The target is a putative nickel-responsive regulator from Lentisphaerota.

Target sequence: MSNLVRVSLSLEHKLLDDLSSLVAGHGYENRSEYIRDLIRSQMTKQRWQSGGEVVGTLTLIYNHHQRGLTERLVEIQHDCQEQILASTHVHLSHQICAEMIMLRGQGAGIQKLANALQQLKGVYHAELAICSPGDEFLGA

Starting nanobody: QVQLVESGGGLVQAEGSLRLSCLVSGDFLENSFAGWYRQAPGKQREFVARILVDGYTRYADSVRGRFTISKDNSKKTLYLQMGSLQPEDTAVYYCRLISRDDYWGQGTQVTVSS

The predicted pose of the binder on its target:
Amino acid sequence: MSNLVRVSLSLEHKLLDDLSSLVAGHGYENRSEYIRDLIRSQMTKQRWQSGGEVVGTLTLIYNHHQRGLTERLVEIQHDCQEQILASTHVHLSHQICAEMIMLRGQGAGIQKLANALQQLKGVYHAELAICSPGDEFLGA
Amino acid sequence: QVQLVESGGGLVQAEGSLRLSCLVSGDFLENSFAGWYRQAPGKQREFVARILVDGYTRYADSVRGRFTISKDNSKKTLYLQMGSLQPEDTAVYYCRLISRDDYWGQGTQVTVSS
């Protein structure tokens, strides 16, 4: 508990301002406390995502004018249609679309899908939220 | 830079089997969507099989039950096991990788004789 290690971080000016705003906005007293909780939260997510079958909601934000992107997204969604429980598509602006996809699958696998979609050119964000615990809810 | 090298094509008799391989540079195979396509003479390139990053697979109806896609991330290789081959399967087979961009191999010829 008292075995803390000091580290130094280099951050861009705007990113440091953003961190300070997050610390204050979330009610933390200092940056170290916030960062420790952020790390613990990510480690907990990794443990849950490596468990059995889960339900997750994947949110994609992307530029639908990016050449080839919409076609690739349709292909990938068609390929995983057996995992898709529901989806909705929204135009946020002339150029930006959001798509929300509820998926069933292995937690680590769904996380890999989200990460791979984030890497596609024109995808601004791919966020995965795990919606339910354990197999007892997904046993149907 | 992503590099894709197909191998394993050739001439085979009807009802025979072949296994195609696609060697993928770096760690791109593990974190990308990957698949096989084919193009017969005078026809458009068509989908054969894809494997998602989570291991889920999809096949064209014409090859379902006869072909199996798989990958080995440690060997950085995508495979297509082709069984019960028919003359209609004659084509150039292409490896495809969807990562940041869309990447294609140069193709390997598969010829099925009766």
């Amino acid at each position: 508990m008292s075995n803390l290690v000091r580290v130094s971080l280099s951050l861009e000016h705007k990113l440091l301002d953003d961190l300070s705003s997050l610390v204050a906005g979330h009610g933390y007293e200092n940056r170290s406390e916030y960062i420790r909780d952020l790390i613990r939260s990510q480690m907990t997510k990794q443990r849950w995502q490596s468990g059995g079958e889960v339900v997750g909601t994947l949110t994609l934000i992307y530029n639908h004018h990016q050449r080839g992107l919409t076609e690739r997204l349709v292909e990938i969604q068609h390929d995983c249609q057996e995992q898709i429980l529901a989806s909705t598509h929204v135009h946020l602006s002339h150029q930006i679309c959001a798509e929300m996809i509820m998926l069933r699958g292995q937690g680590a696998g769904i996380q890999k899908l989200a990460n791979a979609l984030q890497q596609l050119k024109g995808v601004y964000h791919a966020e995965l939220a795990i919606c339910s615990p354990g197999d007892e809810f997904l046993g149907a | 830079q992503v590099q894709l090298v197909e191998s394993g094509g050739g001439l085979v008799q009807a009802e025979g089997s072949l296994r195609l391989s696609c060697l993928v540079s770096g760690d791109f195979l593990e974190n990308s969507f990957a698949g096989w396509y084919r193009q017969a003479p005078g026809k458009q390139r068509e989908f054969v099989a894809r494997i998602l990053v989570d291991g889920y697979t999809r096949y064209a109806d014409s090859v379902r039950g006869r072909f199996t896609i798989s990958k080995d991330n440690s060997k950085k290789t995508l495979y297509l096991q082709m069984g019960s081959l028919q003359p209609e399967d004659t084509a150039v087979y292409y490896c495809r990788l969807i990562s940041r961009d869309d990447y294609w191999g140069q193709g390997t010829q598969v010829t099925v004789s009766s």

All structures and outcomes here are computed predictions, and none has been checked by experiment.

The first mutant carries L29S in the nanobody's CDR1 loop, and predicted binding is reduced. Leu29 has no consistent contact with the target, yet with serine there the binder cannot be placed reliably. The contacts don't explain why.

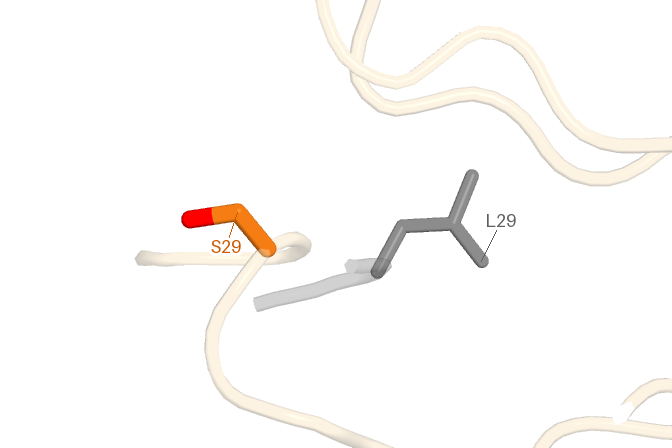
L29S, with the old side chain gray and the new one orange; target residues, blue in these close-ups, are too distant to appear here. The close-ups each come from a single predicted structure, whose polar contacts are dashed; the text follows the consensus of the predictions, so the two can differ.

Back on the starting design, N31D in CDR1 joins V53T and Y56F in CDR2, and the mutant comes out behind in the prediction. Originally, Asn31 grazes the target's Ala116 and Gln119, Val53 rests against its Lys112, Leu113 and Ala116, and Tyr56 hydrogen-bonds to its Glu82. The mutations add a charge, make a greasy side chain polar and remove a hydroxyl. With no dependable binding mode predicted, any of these could be responsible.

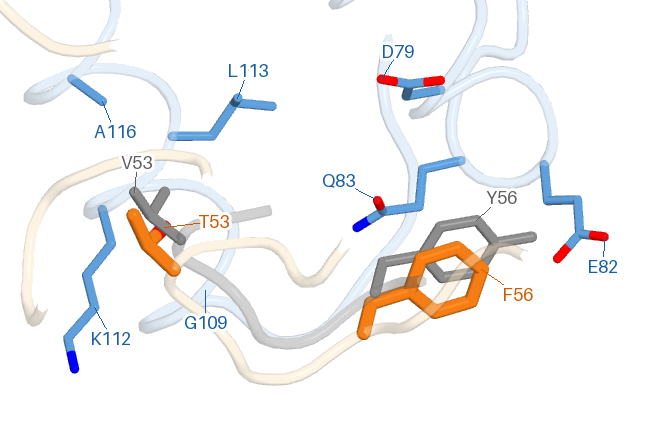
V53T and Y56F beside the target's Glu82, Gln83, Lys112, Leu113 and Ala116.

Combining N31S, F33W and R100I is predicted to destabilize the complex. The binder's Phe33 sits on a hydrophobic patch formed by the target's Ile76, Leu113, Ala116 and Leu117, while Arg100 in CDR3 lies along the target's Lys121, their backbones hydrogen-bonded. Tryptophan may be too bulky for the patch, though the mutant's placement is too uncertain to tell.

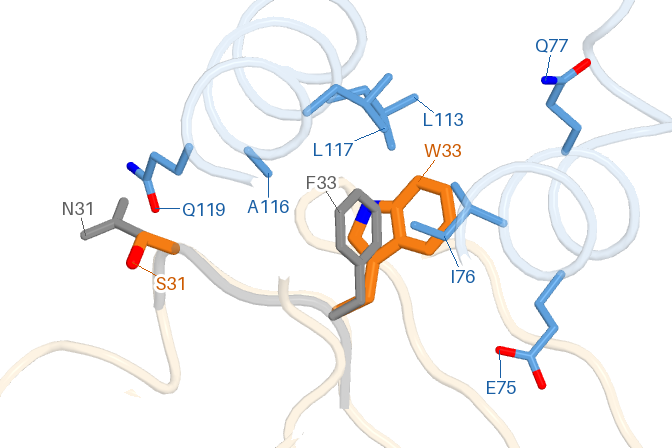
F33W and N31S laid onto the earlier pose, near the target's Ile76, Leu113, Ala116 and Gln119.

With L29S paired with G55Q in CDR2, predicted affinity increases. Ser29 stays clear of the target, but Gln55 brushes the target's Gln106, Ala108 and Gly109, where glycine made no lasting contact. The binder's Glu30 gains a salt bridge to the target's Lys112, and its Asn31 meets the target's Asn115, although Phe33 leaves much of its hydrophobic patch. Since L29S alone falls behind, the glutamine is the likely source of the gain. This mutant becomes the running best.

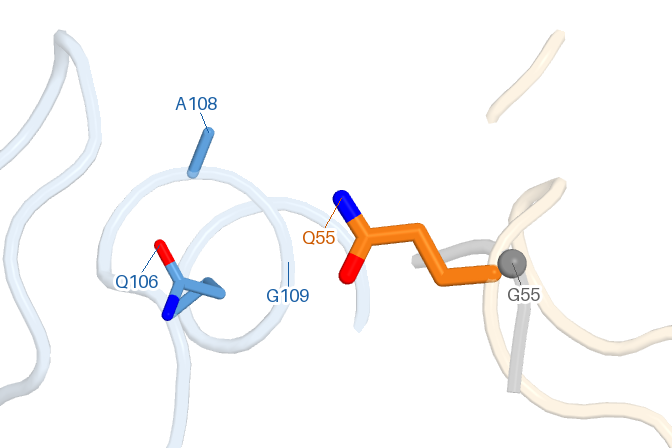
G55Q next to the target's Gln106, Ala108 and Gly109.

Next come R50G and L52M in CDR2 with I98L in CDR3, and predicted binding is sharply reduced. In the running best, Arg50 forms a salt bridge with the target's Asp79, Leu52 nestles against the target's Ile76, Cys80 and Leu113, and Ile98 leans on the target's Arg72. No credible complex emerges for the mutant. Losing the charge pair is a plausible cause, but the two reshaped hydrophobic side chains may also matter.

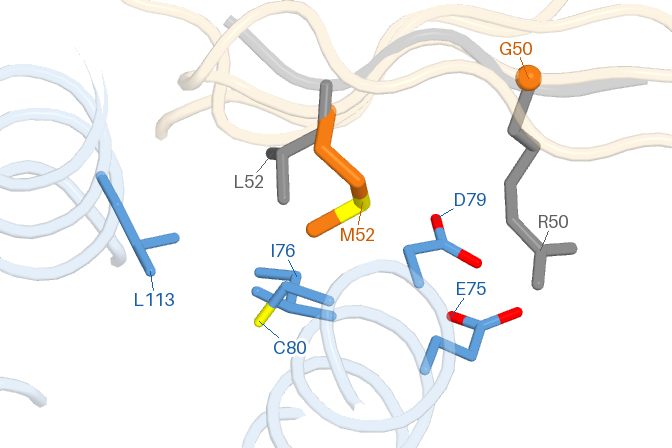
L52M and R50G superimposed on the earlier pose, with the target's Ile76, Asp79, Cys80 and Leu113.

S29L, E30D and I98M together leave predicted binding essentially unchanged. The shorter Asp30 keeps the salt bridge to the target's Lys112 without glutamate's additional packing, Met98 takes over against the target's Arg72, and Leu29 remains out of contact. Elsewhere, the binder's Phe33 returns to its hydrophobic patch and Asn31 loses a backbone hydrogen bond to the target's Gln119. The trades appear to balance, and none of these mutations is kept.

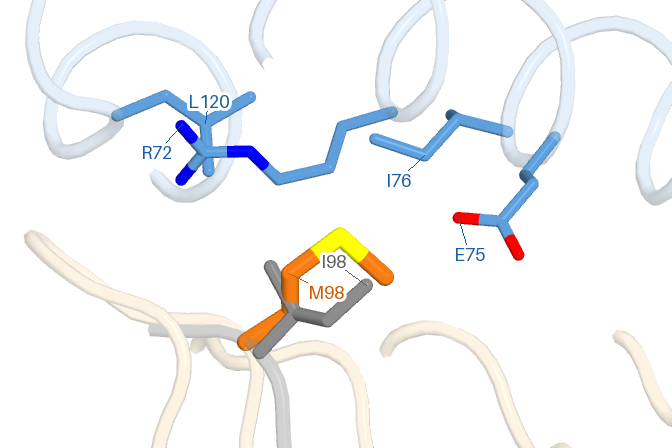
I98M among the target's Arg72, Glu75, Ile76 and Leu120.

The single mutation L52G is predicted to destabilize the complex severely. Glycine removes the whole side chain that covered the target's Ile76, Cys80 and Leu113, and the binder no longer finds a well-defined position. Leucine probably supplies important hydrophobic packing on this helical surface, and glycine may also loosen CDR2.

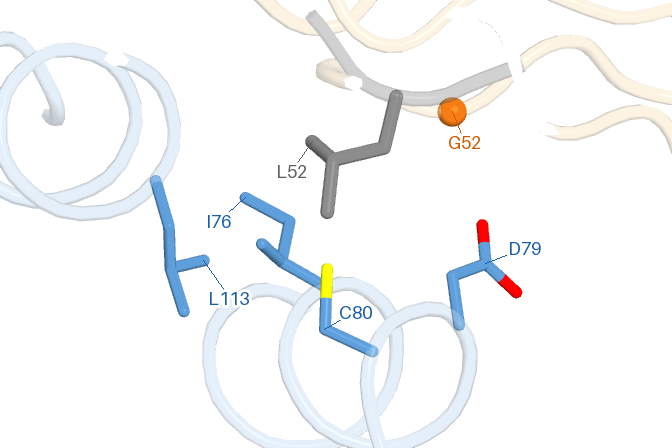
L52G facing the target's Ile76, Asp79, Cys80 and Leu113.

A mutant with F33G, R50F and R58N comes out far behind in the prediction. All the original side chains converge on the target's Asp79, the arginines through salt bridges and Phe33 through packing that extends to the target's Glu75 and Ile76. Stripping away both the ring and the positive charges plausibly leaves this acidic stretch without partners, and no reliable arrangement is predicted.

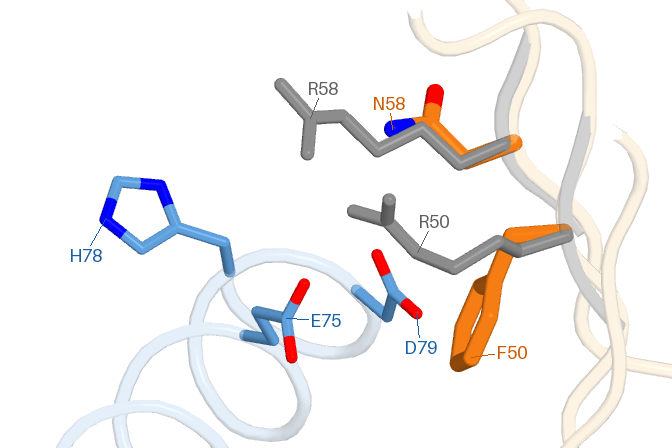
R58N and R50F overlaid on the earlier pose, by the target's Glu75, His78 and Asp79.

With S99D alone in CDR3, predicted affinity decreases steeply. Ser99 only skims the target's Gln119 and Leu120, yet the mutant has no convincing docked position. Aspartate is larger and charged, and may be costly to tuck against neutral residues. Even a lightly engaged position can be selective.

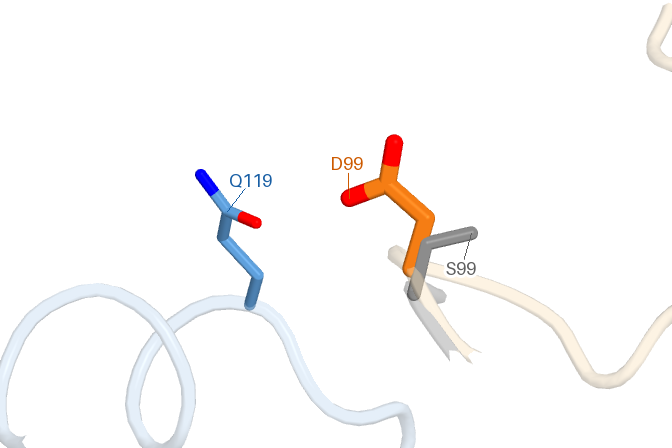
S99D alongside the target's Gln119.

F33M changes one CDR1 residue, and predicted binding is greatly improved. Phe33 pressed against the target's Glu75, Ile76 and Asp79, whereas Met33 touches just the hydrophobic Ile76. The binder's Arg58 gains a hydrogen bond to the backbone of the target's His78 and a salt bridge to its Glu82. A flexible side chain may let the neighboring residues settle more comfortably in this design. Met33 joins the running best.

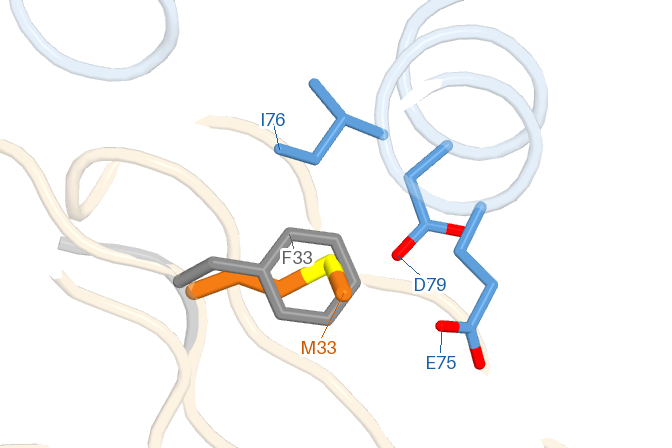
F33M opposite the target's Glu75, Ile76 and Asp79.

The CDR3 pair D101L and D102R is predicted to destabilize the complex strongly. Asp101 lies at the fringe of the target's Arg72 and Lys121, and Asp102 rests against that same arginine. Removing both negative charges and adding a positive one probably creates repulsion here, although the mutant yields no trustworthy structure to show it.

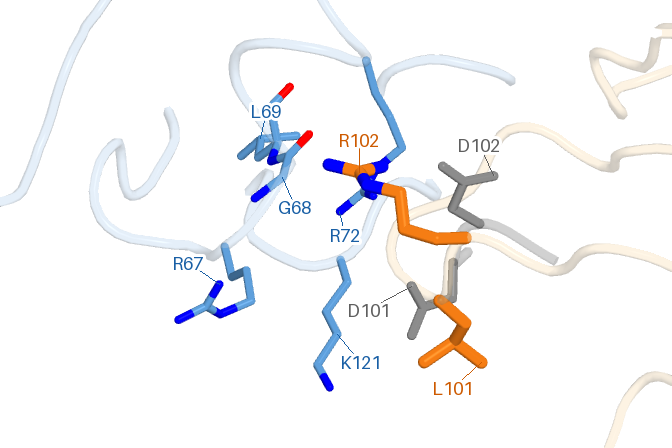
D102R and D101L placed on the earlier pose, near the target's Arg67, Arg72 and Lys121.

When L52I and Y56F are made together in CDR2, predicted affinity decreases by a wide margin. Leu52 fitted closely against the target's Ile76, Asp79, Cys80 and Leu113, but isoleucine, which branches nearer the backbone, hardly reaches them. Phe56 keeps tyrosine's contacts with the target's Cys80 and Gln83 and adds Gly109, while the binder's Arg58 loses its newly gained bonds. Looser packing at position 52 is a reasonable suspect, though neither mutation is tested alone.

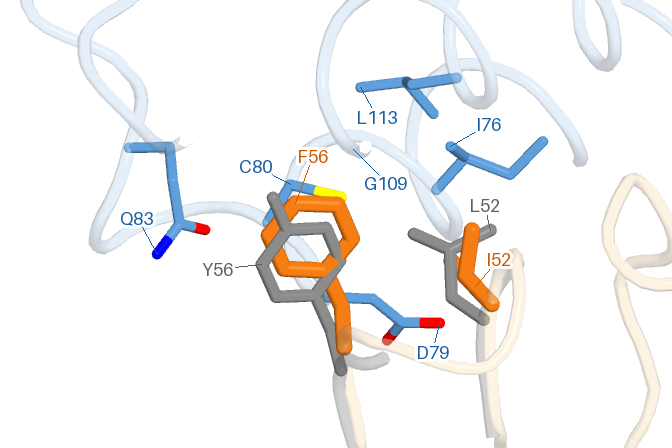
Y56F and L52I with the target's Ile76, Cys80, Gln83, Gly109 and Leu113.

Pairing V53T with Y56F puts the mutant behind in the prediction. Thr53 lies against the target's Lys112 as valine did, and Phe56 again extends to the target's Gly109. Other contacts shift: the binder's Ser32 gains a hydrogen bond to the target's Gln119, but Leu52 slips off the target's Ile76 and Arg58 loses its bond to the target's His78 backbone. The cost may lie in these indirect changes.

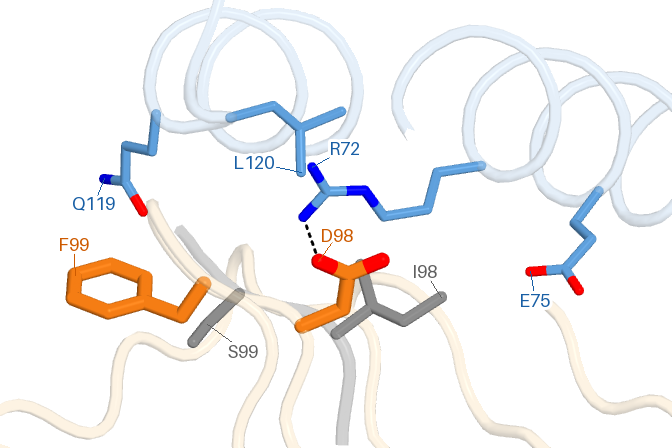
I98D and S99F near the target's Arg72, Glu75, Gln119 and Leu120.



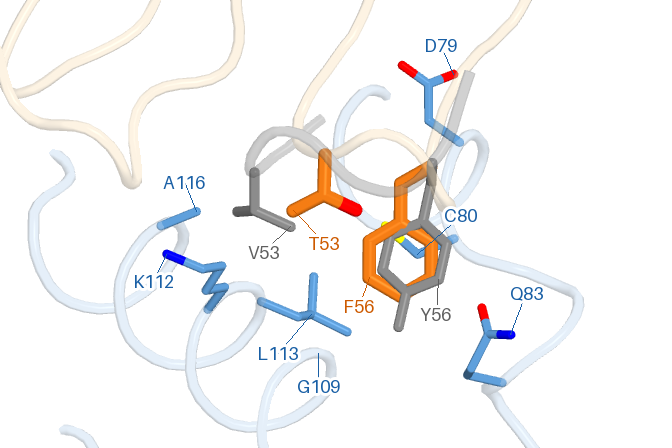
Y56F and V53T beside the target's Cys80, Gln83, Gly109 and Lys112.

For L52M, I98V and R100S together, predicted binding is much reduced. Methionine reshapes the binder's hydrophobic contact around the target's Leu113, valine shortens the side chain on the target's Arg72, and serine offers little to lay along the target's Lys121. The backbone hydrogen bond at position 100 needs no particular side chain in principle, but the mutant's position is too uncertain to say whether it survives.

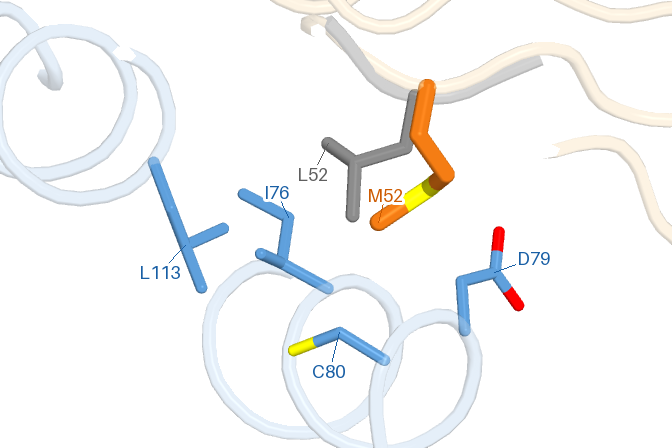
L52M mapped onto the earlier pose, facing the target's Ile76, Asp79, Cys80 and Leu113.

N31Y with R50L is predicted to destabilize the complex markedly. Asn31 sat against the target's Asn115, with a backbone hydrogen bond to its Gln119, and Arg50 paired with the target's Asp79. Tyrosine may crowd the first site, and leucine cannot form a salt bridge at the second. As with the other mutants lacking Arg50, no clear binding mode emerges.

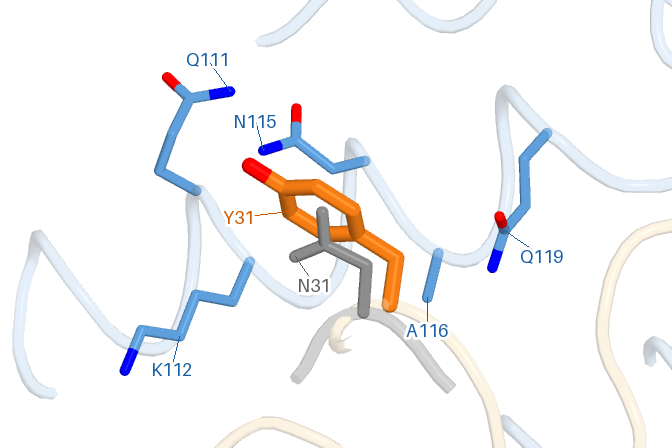
N31Y set onto the earlier pose, among the target's Lys112, Asn115, Ala116 and Gln119.

With N31D, M33F and T57I, the mutant comes out ahead in the prediction. Asp31 retains the backbone bond to the target's Gln119, adds a hydrogen bond to its Asn115, and takes over the salt bridge to its Lys112 from the binder's Glu30. Phe33 spreads across the target's Ile76, Asp79, Leu113 and Ala116, and Ile57 just reaches Asp79, where threonine made no regular contact. The binder's Tyr37 and Arg50 also gain hydrogen bonds to the target's Glu75. Asp31 is an appealing explanation, but it also appeared in a mutant that fell behind, so the credit belongs to the combination.

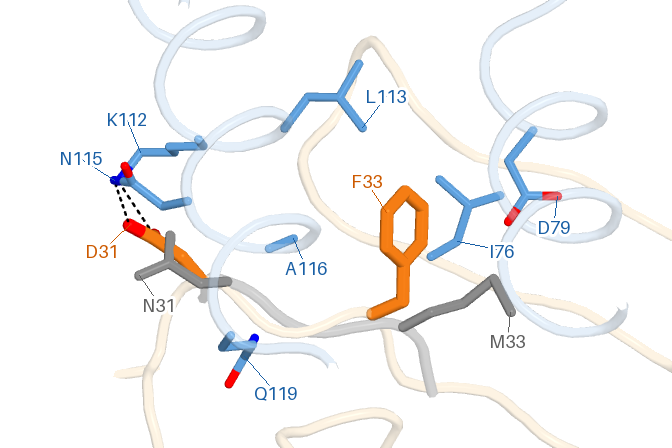
N31D and M33F with the target's Ile76, Asp79, Lys112, Asn115 and Gln119.

That mutant is the overall best, far ahead of the start in the prediction, and carries L29S, N31D, G55Q and T57I.

Final nanobody: QVQLVESGGGLVQAEGSLRLSCLVSGDFSEDSFAGWYRQAPGKQREFVARILVDQYIRYADSVRGRFTISKDNSKKTLYLQMGSLQPEDTAVYYCRLISRDDYWGQGTQVTVSS

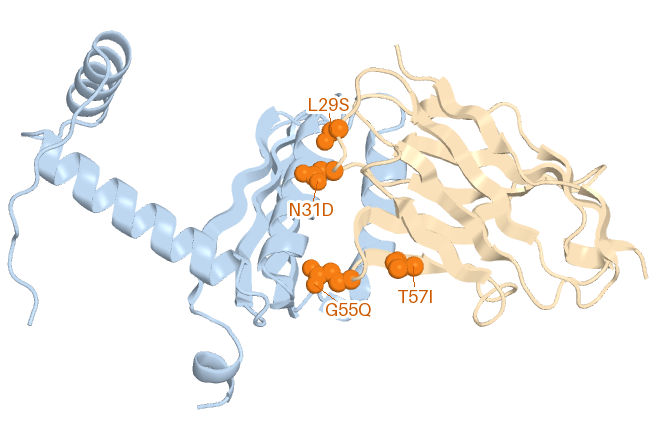
The final complex, with the target pale blue, the binder pale orange and side chains that differ from the start as orange spheres.

The predictions favor a binder that matches this target's charges: Arg50, Arg58 and Arg96 facing the target's Glu75 and Asp79, an acid at position 30 or 31 for the target's Lys112, and Asp102 for its Arg72. Between these, they favor leucine at 52 and methionine or phenylalanine at 33, covering the target's hydrophobic surface around Ile76, Leu113 and Ala116. At the rim, they favor the binder's Gln55, Tyr56, a hydrophobic residue at 98 and a small, neutral Ser99.

Changes to avoid include shrinking Leu52 and putting aspartate at 99. On the evidence of combined mutations, so are removing Arg50, replacing the CDR3 aspartates, and pairing I98D with S99F, which falls far behind the Met33 running best in the prediction, perhaps because it gives up hydrophobic packing on the target's Arg72 and crowds its Gln119 and Leu120.